Target, a cache domain-containing protein from Campylobacter hyointestinalis: MQEWLENKKTSLKFISLLVSNFDHTKEQNTIQDILIRSQQIANFSSTYVGYENNTMLSSRLFQSPKDYAPTQRPWYINTVLQNGIYITKPYLDVGLKIQVISICQSIKRENELQGVICGVISFESIKK

Starting minibinder: LTKEEIKTLFSLLVNYVLRDSGRGDSSLRDRVRAIIDDIFAEEPDVESLSSALSRFFARFLEFLRREELS

The predicted pose of the binder on its target:
């Protein structure tokens, strides 16, 4: 259990580092591609990022409300306060309709916060 | 996060993209590996390495898309 969790943390750190090199106002398509590929290589159920300007990107077709504000969500706020890896409590994922957790990390460029990236892990894969 | 972990994860990422594209013949795979090896030999720290790998990856994706669009 701890070994697979450490692998997820390492993968998330790598993805965060890679994404941090792209401009989230101009290069969203490239960031989207990275989210999709990172989901596949790291075996997350989905990956998503919320940016300081409240832009939301996901490896899946995410239907956020038009006024959805990532910077005001618990997963974003707690990740920033944790200053490291943050793991959510179990919740029901609307799209997958199963119990999941998210593992999250801040995205920083030159020590400046850009946003928060998360990978979703199904609760069923954790139990088995 | 070590340079070895970055190399392993980035190599998996690139290999997955090559397999998905259907254009991952041995010649292209060898050239991509050589470029990655050169980046790792030339970049002095994790941040410069990350930047170089990211820009290579963006160009690599664009290269693959051009054959499909033309």
């Amino acid at each position: 259990m701890q070994e697979w969790l450490e692998n997820k943390k390492t993968s998330l750190k790598f993805i965060s580092l890679l994404v941090s090199n792209f401009d989230h106002t101009k290069e969203q398509n490239t960031i989207q591609d990275i989210l999709i590929r990172s989901q596949q290589i790291a075996n997350f159920s989905s990956t998503y990022v919320g940016y300081e300007n409240n832009t939301m990107l996901s490896s899946r077709l995410f239907q956020s409300p038009k006024d959805y504000a990532p910077t005001q969500r618990p997963w974003y706020i707690n990740t920033v306060l944790q200053n490291g890896i943050y793991i959510t409590k179990p919740y029901l994922d609307v799209g997958l309709k199963i119990q999941v957790i998210s593992i999250c990390q801040s995205i920083k460029r030159e020590n400046e916060l850009q946003g928060v990236i998360c990978g979703v892990i199904s609760f069923e894969s954790i139990k088995k | 996060l070590t340079k070895e972990e970055i190399k392993t994860l980035f190599s998996l990422l690139v290999n997955y993209v090559l397999r998905d594209s259907g254009r991952g013949d041995s010649s292209l795979r060898d050239r991509v590996r050589a470029i990655i090896d050169d980046i790792f030999a030339e970049e002095p720290d994790v941040e410069s390495l990350s930047s170089a790998l990211s820009r290579f990856f963006a160009r690599f994706l664009e290269f693959l898309r051009r054959e499909e669009l033309s």

All structures and binding outcomes here are computed predictions, not measurements.

## Mutant 1

The first swap is Phe57→Tyr. Predicted verdict: a large loss against the starting design, which remains the template, the best design so far. Phe57, in binder helix 3, rests against target Ile34, and the mutant cannot be placed reliably on the target. That contact does not explain why an added hydroxyl costs so much here.

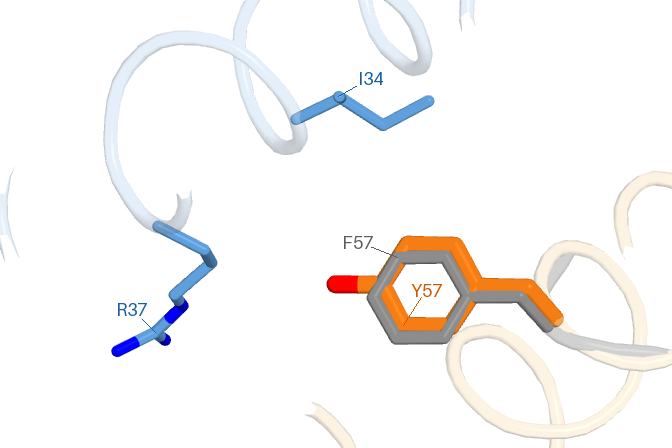
Phe57→Tyr overlaid on the template's pose near target Ile34 and Arg37, with the old side chain gray, the new one orange and target residues blue. Dashes in these pictures mark polar contacts in a single prediction; the text counts only contacts that most of the models share.

## Mutant 2

The combination of Leu1→Gly, Phe10→Leu and Leu61→Phe, compared with the template, is predicted to reduce affinity sharply. The template's N-terminal Leu1 meets target Lys13 and Phe14, its helix 1 Phe10 shares Phe14, and its helix 3 Leu61 meets target Asp33. No dependable binding mode emerges. Less hydrophobic cover for Phe14 may contribute, though the swaps cannot be separated.

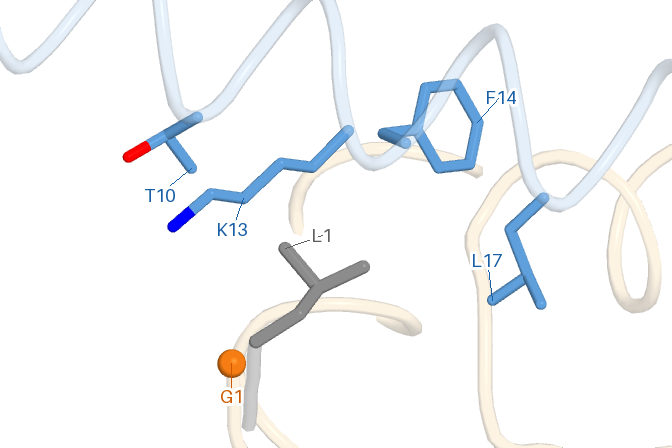
Leu1→Gly in the template's pose, near target Thr10, Lys13, Phe14 and Leu17.

## Mutant 3

With Tyr16→Met, Ser50→Ala and Leu61→Lys, the binder is expected to associate less readily than the template. Beforehand, Tyr16 in helix 1 lies against target Gln40 and Ile41, Ser50 in helix 3 hydrogen-bonds to target Asn21 and the Leu17 backbone, and Leu61 touches target Asp33. The mutant's placement is uncertain, leaving no way to tell which change hurts.

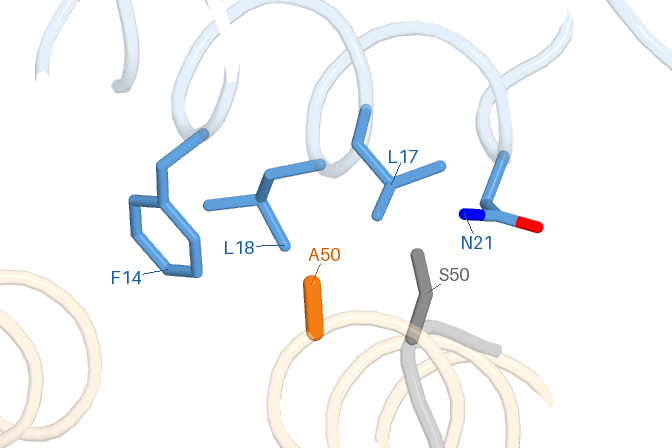
Ser50→Ala beside target Phe14, Leu17, Leu18 and Asn21.

## Mutant 4

As for Leu9→Ile, Ser54→Arg and Arg55→Phe, modelled binding suffers badly, and the complex is poorly defined. The template's Leu9, in helix 1, contacts target Phe14. On helix 3, Arg55 has no steady partner, while Ser54 nestles against target Asn21 and Phe22 and hydrogen-bonds to the Leu18 backbone. Arginine may be too bulky for that spot, although it is not tested alone.

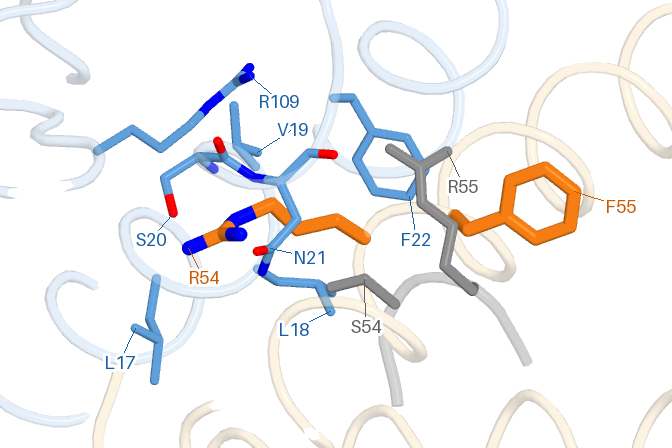
Ser54→Arg and Arg55→Phe in the template's pose, near target Leu18, Asn21, Phe22 and Arg109.

## Mutant 5

The prediction is that Ser50→Ala alone strengthens binding, and this mutant becomes the template. Alanine stays against target Leu17 but gives up the hydrogen bonds at position 50, and binder Ser54 also loses its bond to target Asn21. Those bonds apparently add little. A methyl group may suit the leucine surface better, and alanine generally favors a helix.

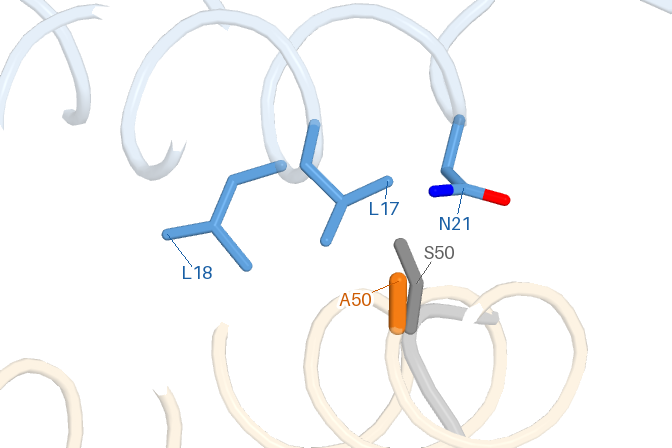
Ser50→Ala beside target Leu17, Leu18 and Asn21.

## Mutant 6

Next come Leu9→Phe, Ser54→Ala and Arg65→Lys. Predicted verdict: a loss. Phe9 keeps target Phe14 and also reaches Ser11, Ile15, Ile41 and Ala42. Binder Ala54 stays against target Asn21 and Phe22 without serine's bond to the Leu18 backbone, and position 65 on helix 3 has no lasting contact either way. Broader contact does not guarantee a better fit, and the ring at 9 may crowd its neighbors.

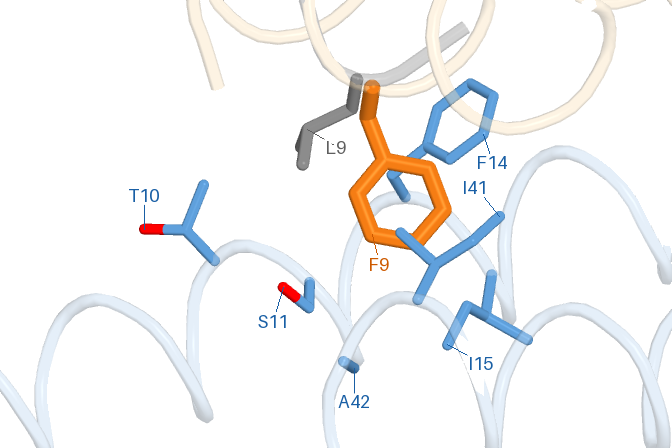
Leu9→Phe among target Ser11, Phe14, Ile15, Ile41 and Ala42.

## Mutant 7

Relative to the template, Glu5→Lys, Ile6→Leu and Leu13→Ile are predicted to reduce affinity greatly. All lie in binder helix 1, where Glu5 meets target Thr10, Ile6 grazes target Phe14 and Leu17, and Leu13 sits against target Arg37 and Ile41. The mutant finds no convincing orientation. Charge reversal at 5 and branching near the backbone at 13 are both possible causes.

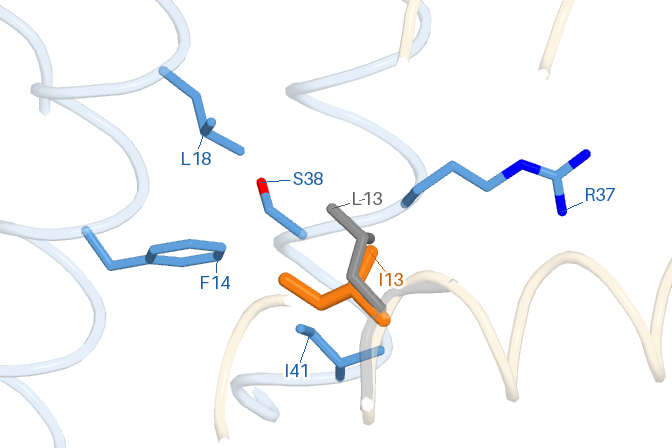
Leu13→Ile in the template's pose, near target Phe14, Arg37, Ser38 and Ile41.

## Mutant 8

The Leu61→Ala mutant is modelled as associating far less readily than the template, with no well-defined bound position. Leucine touches target Asp33, and alanine removes most of that side chain. This lone swap shows that the position matters here, perhaps because leucine supports the binder's own helical bundle as well as the interface.

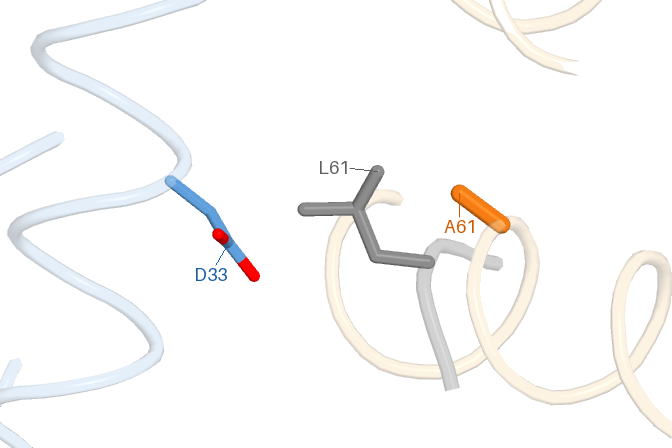
Leu61→Ala in the template's pose, beside target Asp33.

## Mutant 9

With Val17→Thr, Phe57→Tyr and Glu62→Arg, predicted binding improves, and all three enter the template. Thr17 in helix 1 turns a packing contact with target Arg37 into a hydrogen bond. On helix 3, Tyr57 keeps target Ile34, and Arg62, like the glutamate, has no steady partner. Binder Asp20 gains a hydrogen bond to target Gln40, while binder Ala58 slips from target Phe22. The tyrosine that hurts in mutant 1 is accepted here, so its effect seems to depend on the surrounding sequence.

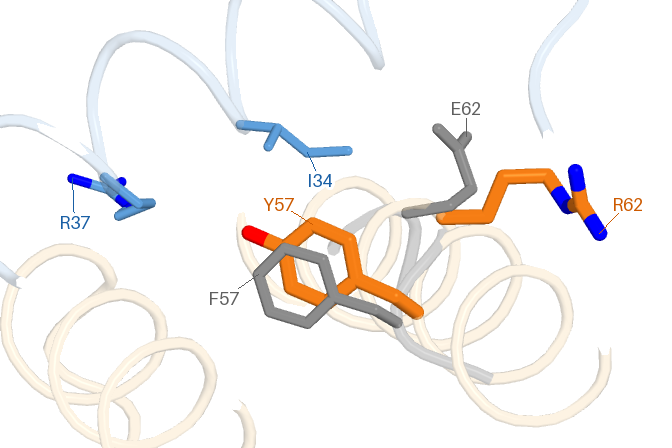
Phe57→Tyr and Glu62→Arg, with target Ile34 and Arg37.

## Mutant 10

The expectation is that Glu5→Asp, Leu13→His and Val46→Phe weaken binding. Asp5 retains target Thr10, and His13 adds target Ser38 to Arg37 and Ile41. Phe46 in helix 3 loses valine's light touch on target Leu17, and binder Tyr16 and Asp20 both let go of target Gln40. Histidine may be too polar for position 13, but its share of the loss is unknown.

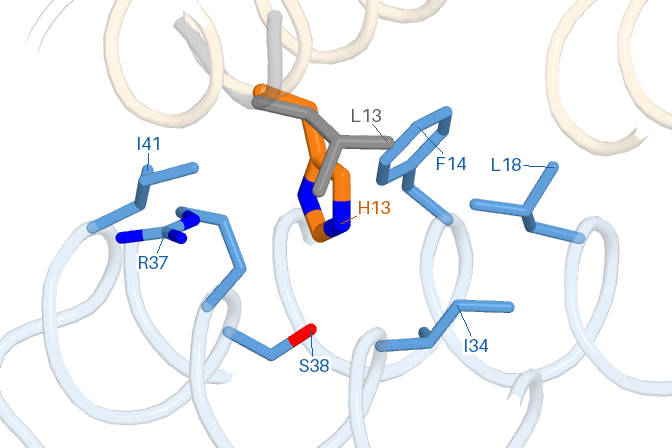
Leu13→His among target Phe14, Leu18, Arg37, Ser38 and Ile41.

## Mutant 11

The swaps are Leu1→Met, Leu12→Lys and Arg33→Lys. Computed verdict: a gain, making this the template. Met1 keeps target Lys13 and Phe14, Lys12 in helix 1 trades packing against target Ile41 for a hydrogen bond to its backbone, and position 33 in binder helix 2 stays unengaged.

Binder Ile6, Leu13 and Tyr16 settle against target Leu17, Phe14 and Arg37, respectively. Binder Thr17 and Asp20 lose their recently gained hydrogen bonds, and Asp20 stops packing against Arg37. Closer nonpolar contact along helix 1 may outweigh those losses.

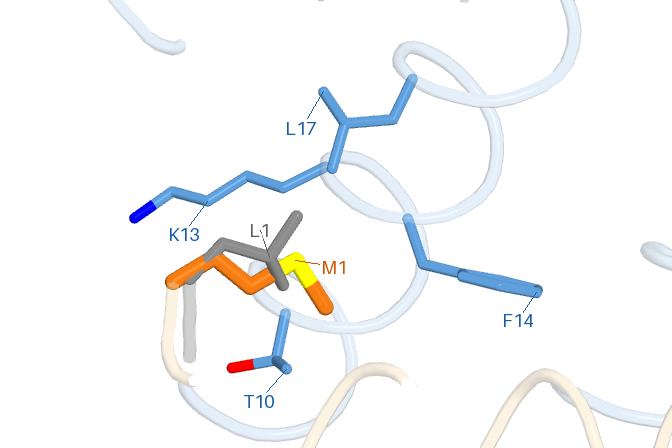
Leu1→Met beside target Thr10, Lys13, Phe14 and Leu17.

## Mutant 12

Ser11→Val, compared with the template, is predicted to roughly preserve affinity. Neither side chain at this helix 1 position engages the target consistently, so the added hydrophobic surface presumably has nothing to cover. The template keeps serine.

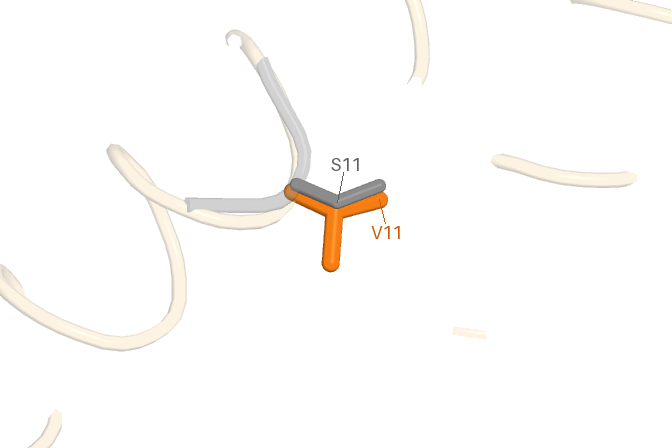
Ser11→Val, with no target residue near enough to draw.

## Mutant 13

Carrying Met1→Gln, Ala50→His and Tyr57→Trp, the binder is expected to associate much less readily than the template. The old residues meet target Lys13 and Phe14 from position 1, Leu17 from 50, and Ile34 from 57. The new contacts cannot be read with confidence. Larger rings at 50 and 57 could push helix 3 away, and glutamine offers Phe14 a more polar partner.

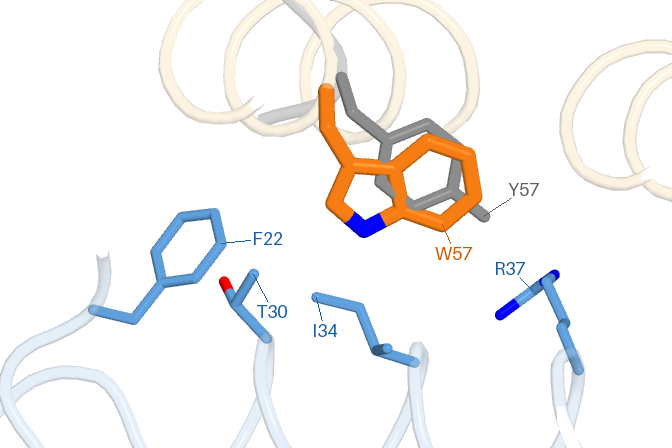
Tyr57→Trp in the template's pose, near target Phe22, Thr30, Ile34 and Arg37.

## Mutant 14

In the case of Leu69→Ala, computed binding is essentially unaffected, and the template stands. This position at the end of helix 3 makes no sustained target contact before or after, which probably explains why trimming it matters so little.

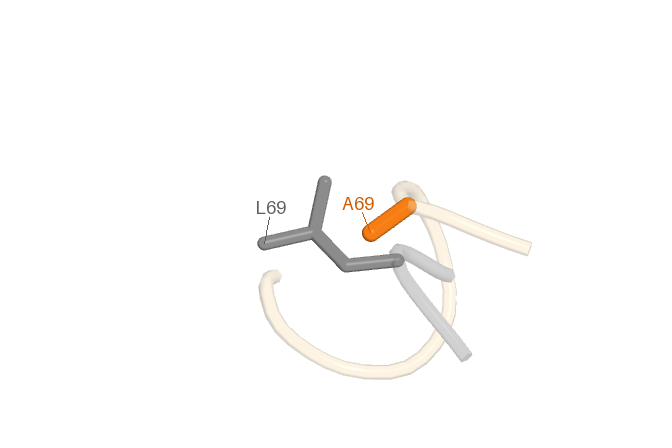
Leu69→Ala, with no target residue within drawing range.

## Mutant 15

The forecast is that Glu5→Phe, Phe10→Lys and Arg55→Glu weaken binding severely, and no trustworthy complex results. In the template, Glu5 meets target Thr10 and Phe10 covers target Phe14 and Leu18. Binder Arg55 now leans on target Phe22, hydrogen-bonds to the Asn21 backbone and forms a salt bridge with Glu27. Lys10 would bring charge into a hydrophobic patch, and Glu55 could repel Glu27, so either may contribute.

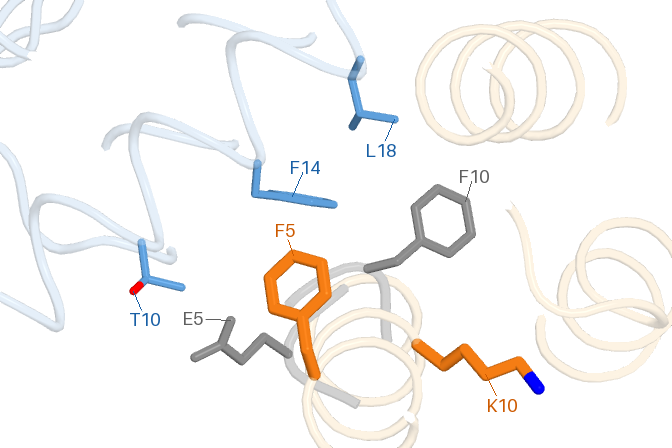
Glu5→Phe and Phe10→Lys in the template's pose, near target Thr10, Phe14 and Leu18.

## Mutant 16

This mutant combines Ile6→Tyr, Tyr16→Ile and Ser54→Ala. Predicted verdict: a gain, and the template takes all three. Tyr6 spans target Phe14 as well as Leu17, while Ile16 keeps target Arg37 and Ile41 but releases Gln40. Ala54 stays against target Asn21 and Phe22, giving up the bond to the Leu18 backbone.

Binder Arg19 and Tyr57 gain hydrogen bonds to target Gln40 and Arg37, respectively. Binder Lys12 settles against target Ile41, and binder Ala58 loosens from target Phe22. Aromatic cover for Phe14 is a plausible benefit, though no swap is isolated.

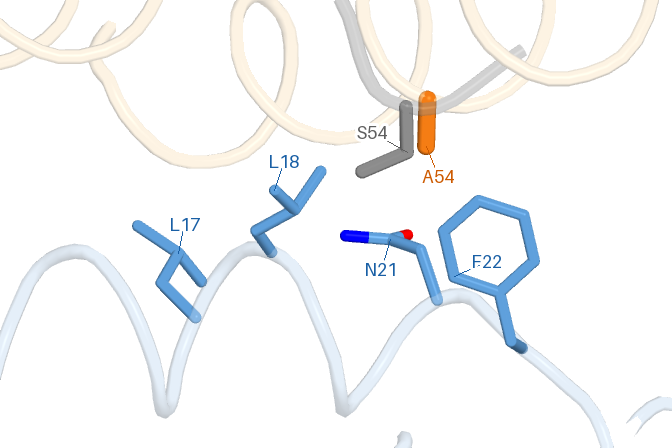
Ser54→Ala beside target Leu17, Leu18, Asn21 and Phe22.

## Mutant 17

Against the template, Leu13→Glu is predicted to reduce affinity steeply. Glutamate keeps target Ile41 and hydrogen-bonds to Ser38, but loses leucine's contact with Arg37 and forms no salt bridge there. Binder Thr17 regains its bond to Arg37, while binder Met1, Leu9 and Arg19 lose target Lys13, Thr10 and Gln40, respectively. Burying a carboxylate probably costs more than the new hydrogen bonds repay.

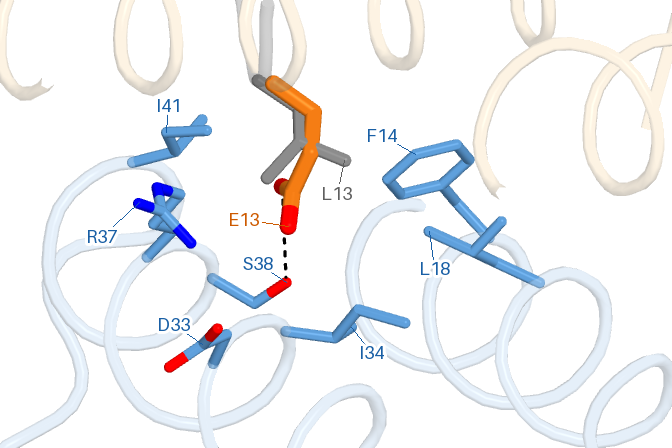
Leu13→Glu among target Phe14, Leu18, Ile34, Arg37, Ser38 and Ile41.

## Mutant 18

With Tyr6→Asn, Ala54→Lys and Leu61→His, the modelled binder associates far less readily than the template, and its position is unresolved. Asn6 removes the ring covering target Phe14 and Leu17, and Lys54 puts a long, charged chain where alanine fits against target Asn21 and Phe22. Binder Leu61 only brushes target Thr30 and Arg37 in this template, but its earlier sensitivity leaves all three swaps suspect.

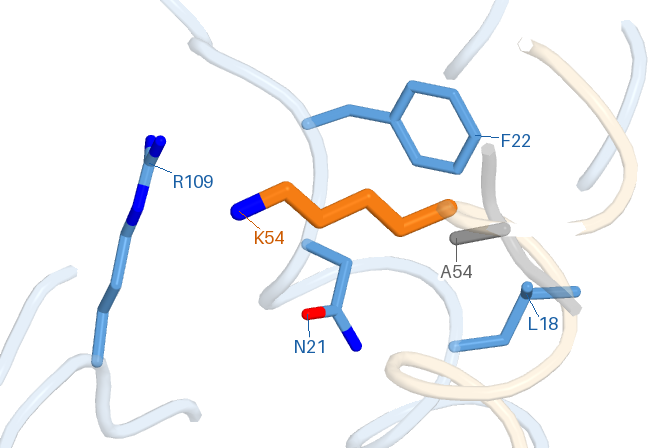
Ala54→Lys in the template's pose, near target Leu18, Asn21, Phe22 and Arg109.

## Mutant 19

As for Leu9→Tyr, Tyr57→Ile and Ala58→Thr, predicted binding suffers heavily. Tyr9 keeps target Phe14 but exchanges Thr10 for Ser11 and Ile41. Ile57 meets target Phe22, abandoning Ile34 and the hydrogen bond to Arg37, while Thr58 merely skims target Phe22 and Glu27. Binder Arg65 gains a salt bridge to target Asp33, but binder Met1, Ile16 and Arg19 lose target Lys13, Arg37 and Gln40, respectively. Such scattered changes suggest a shift in how the binder sits.

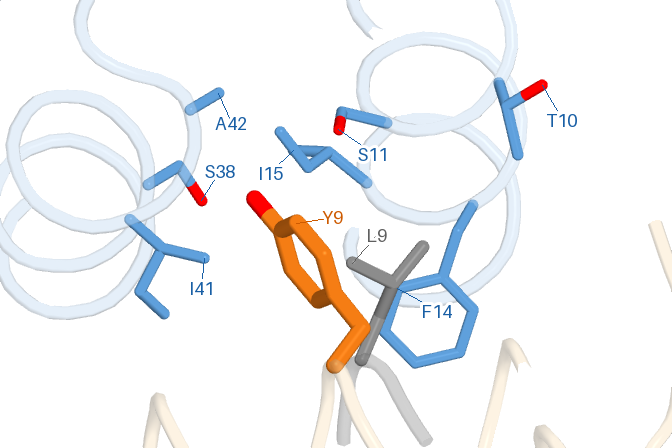
Leu9→Tyr among target Thr10, Ser11, Phe14 and Ile41.

## The resulting design

The best design is mutant 16, predicted to bind far better than the start, with a confidently modelled interface. It carries Leu1→Met, Ile6→Tyr, Leu12→Lys, Tyr16→Ile, Val17→Thr, Arg33→Lys, Ser50→Ala, Ser54→Ala, Phe57→Tyr and Glu62→Arg.

Its sequence: MTKEEYKTLFSKLVNITLRDSGRGDSSLRDRVKAIIDDIFAEEPDVESLASALARFYARFLRFLRREELS

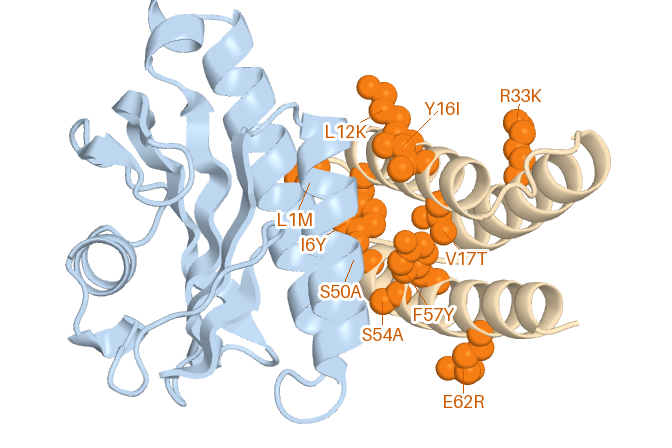
The final complex, with the target pale blue, the binder pale orange and side chains that differ from the start as orange spheres.

## What this target wants

The predictions favor hydrophobic cover for target Phe14, supplied by binder Met1, Tyr6, Leu9 and Phe10. Farther along helix 1, they favor aliphatic Leu13 and Ile16 against target Arg37 and Ile41, flanked by binder Lys12 and Thr17. Polar links finish that patch, from binder Arg19 to target Gln40 and from binder Asp20 to target Arg37.

On helix 3, they favor small side chains: Val46 and Ala50 against target Leu17, and Ala54 against target Asn21 and Phe22. An aromatic ring at binder position 57 covers target Ile34, with tyrosine's value depending on context. Of the retained swaps, only Ser50→Ala is shown to help alone.

The clearest things to avoid are glutamate at binder position 13 and trimming binder Leu61 to alanine. Grouped swaps also argue, less firmly, against aromatics at binder position 9, charge at 10, and bulk at 50 or 54. Overall, the predictions favor a close nonpolar fit over extra hydrogen bonds in the middle of the interface.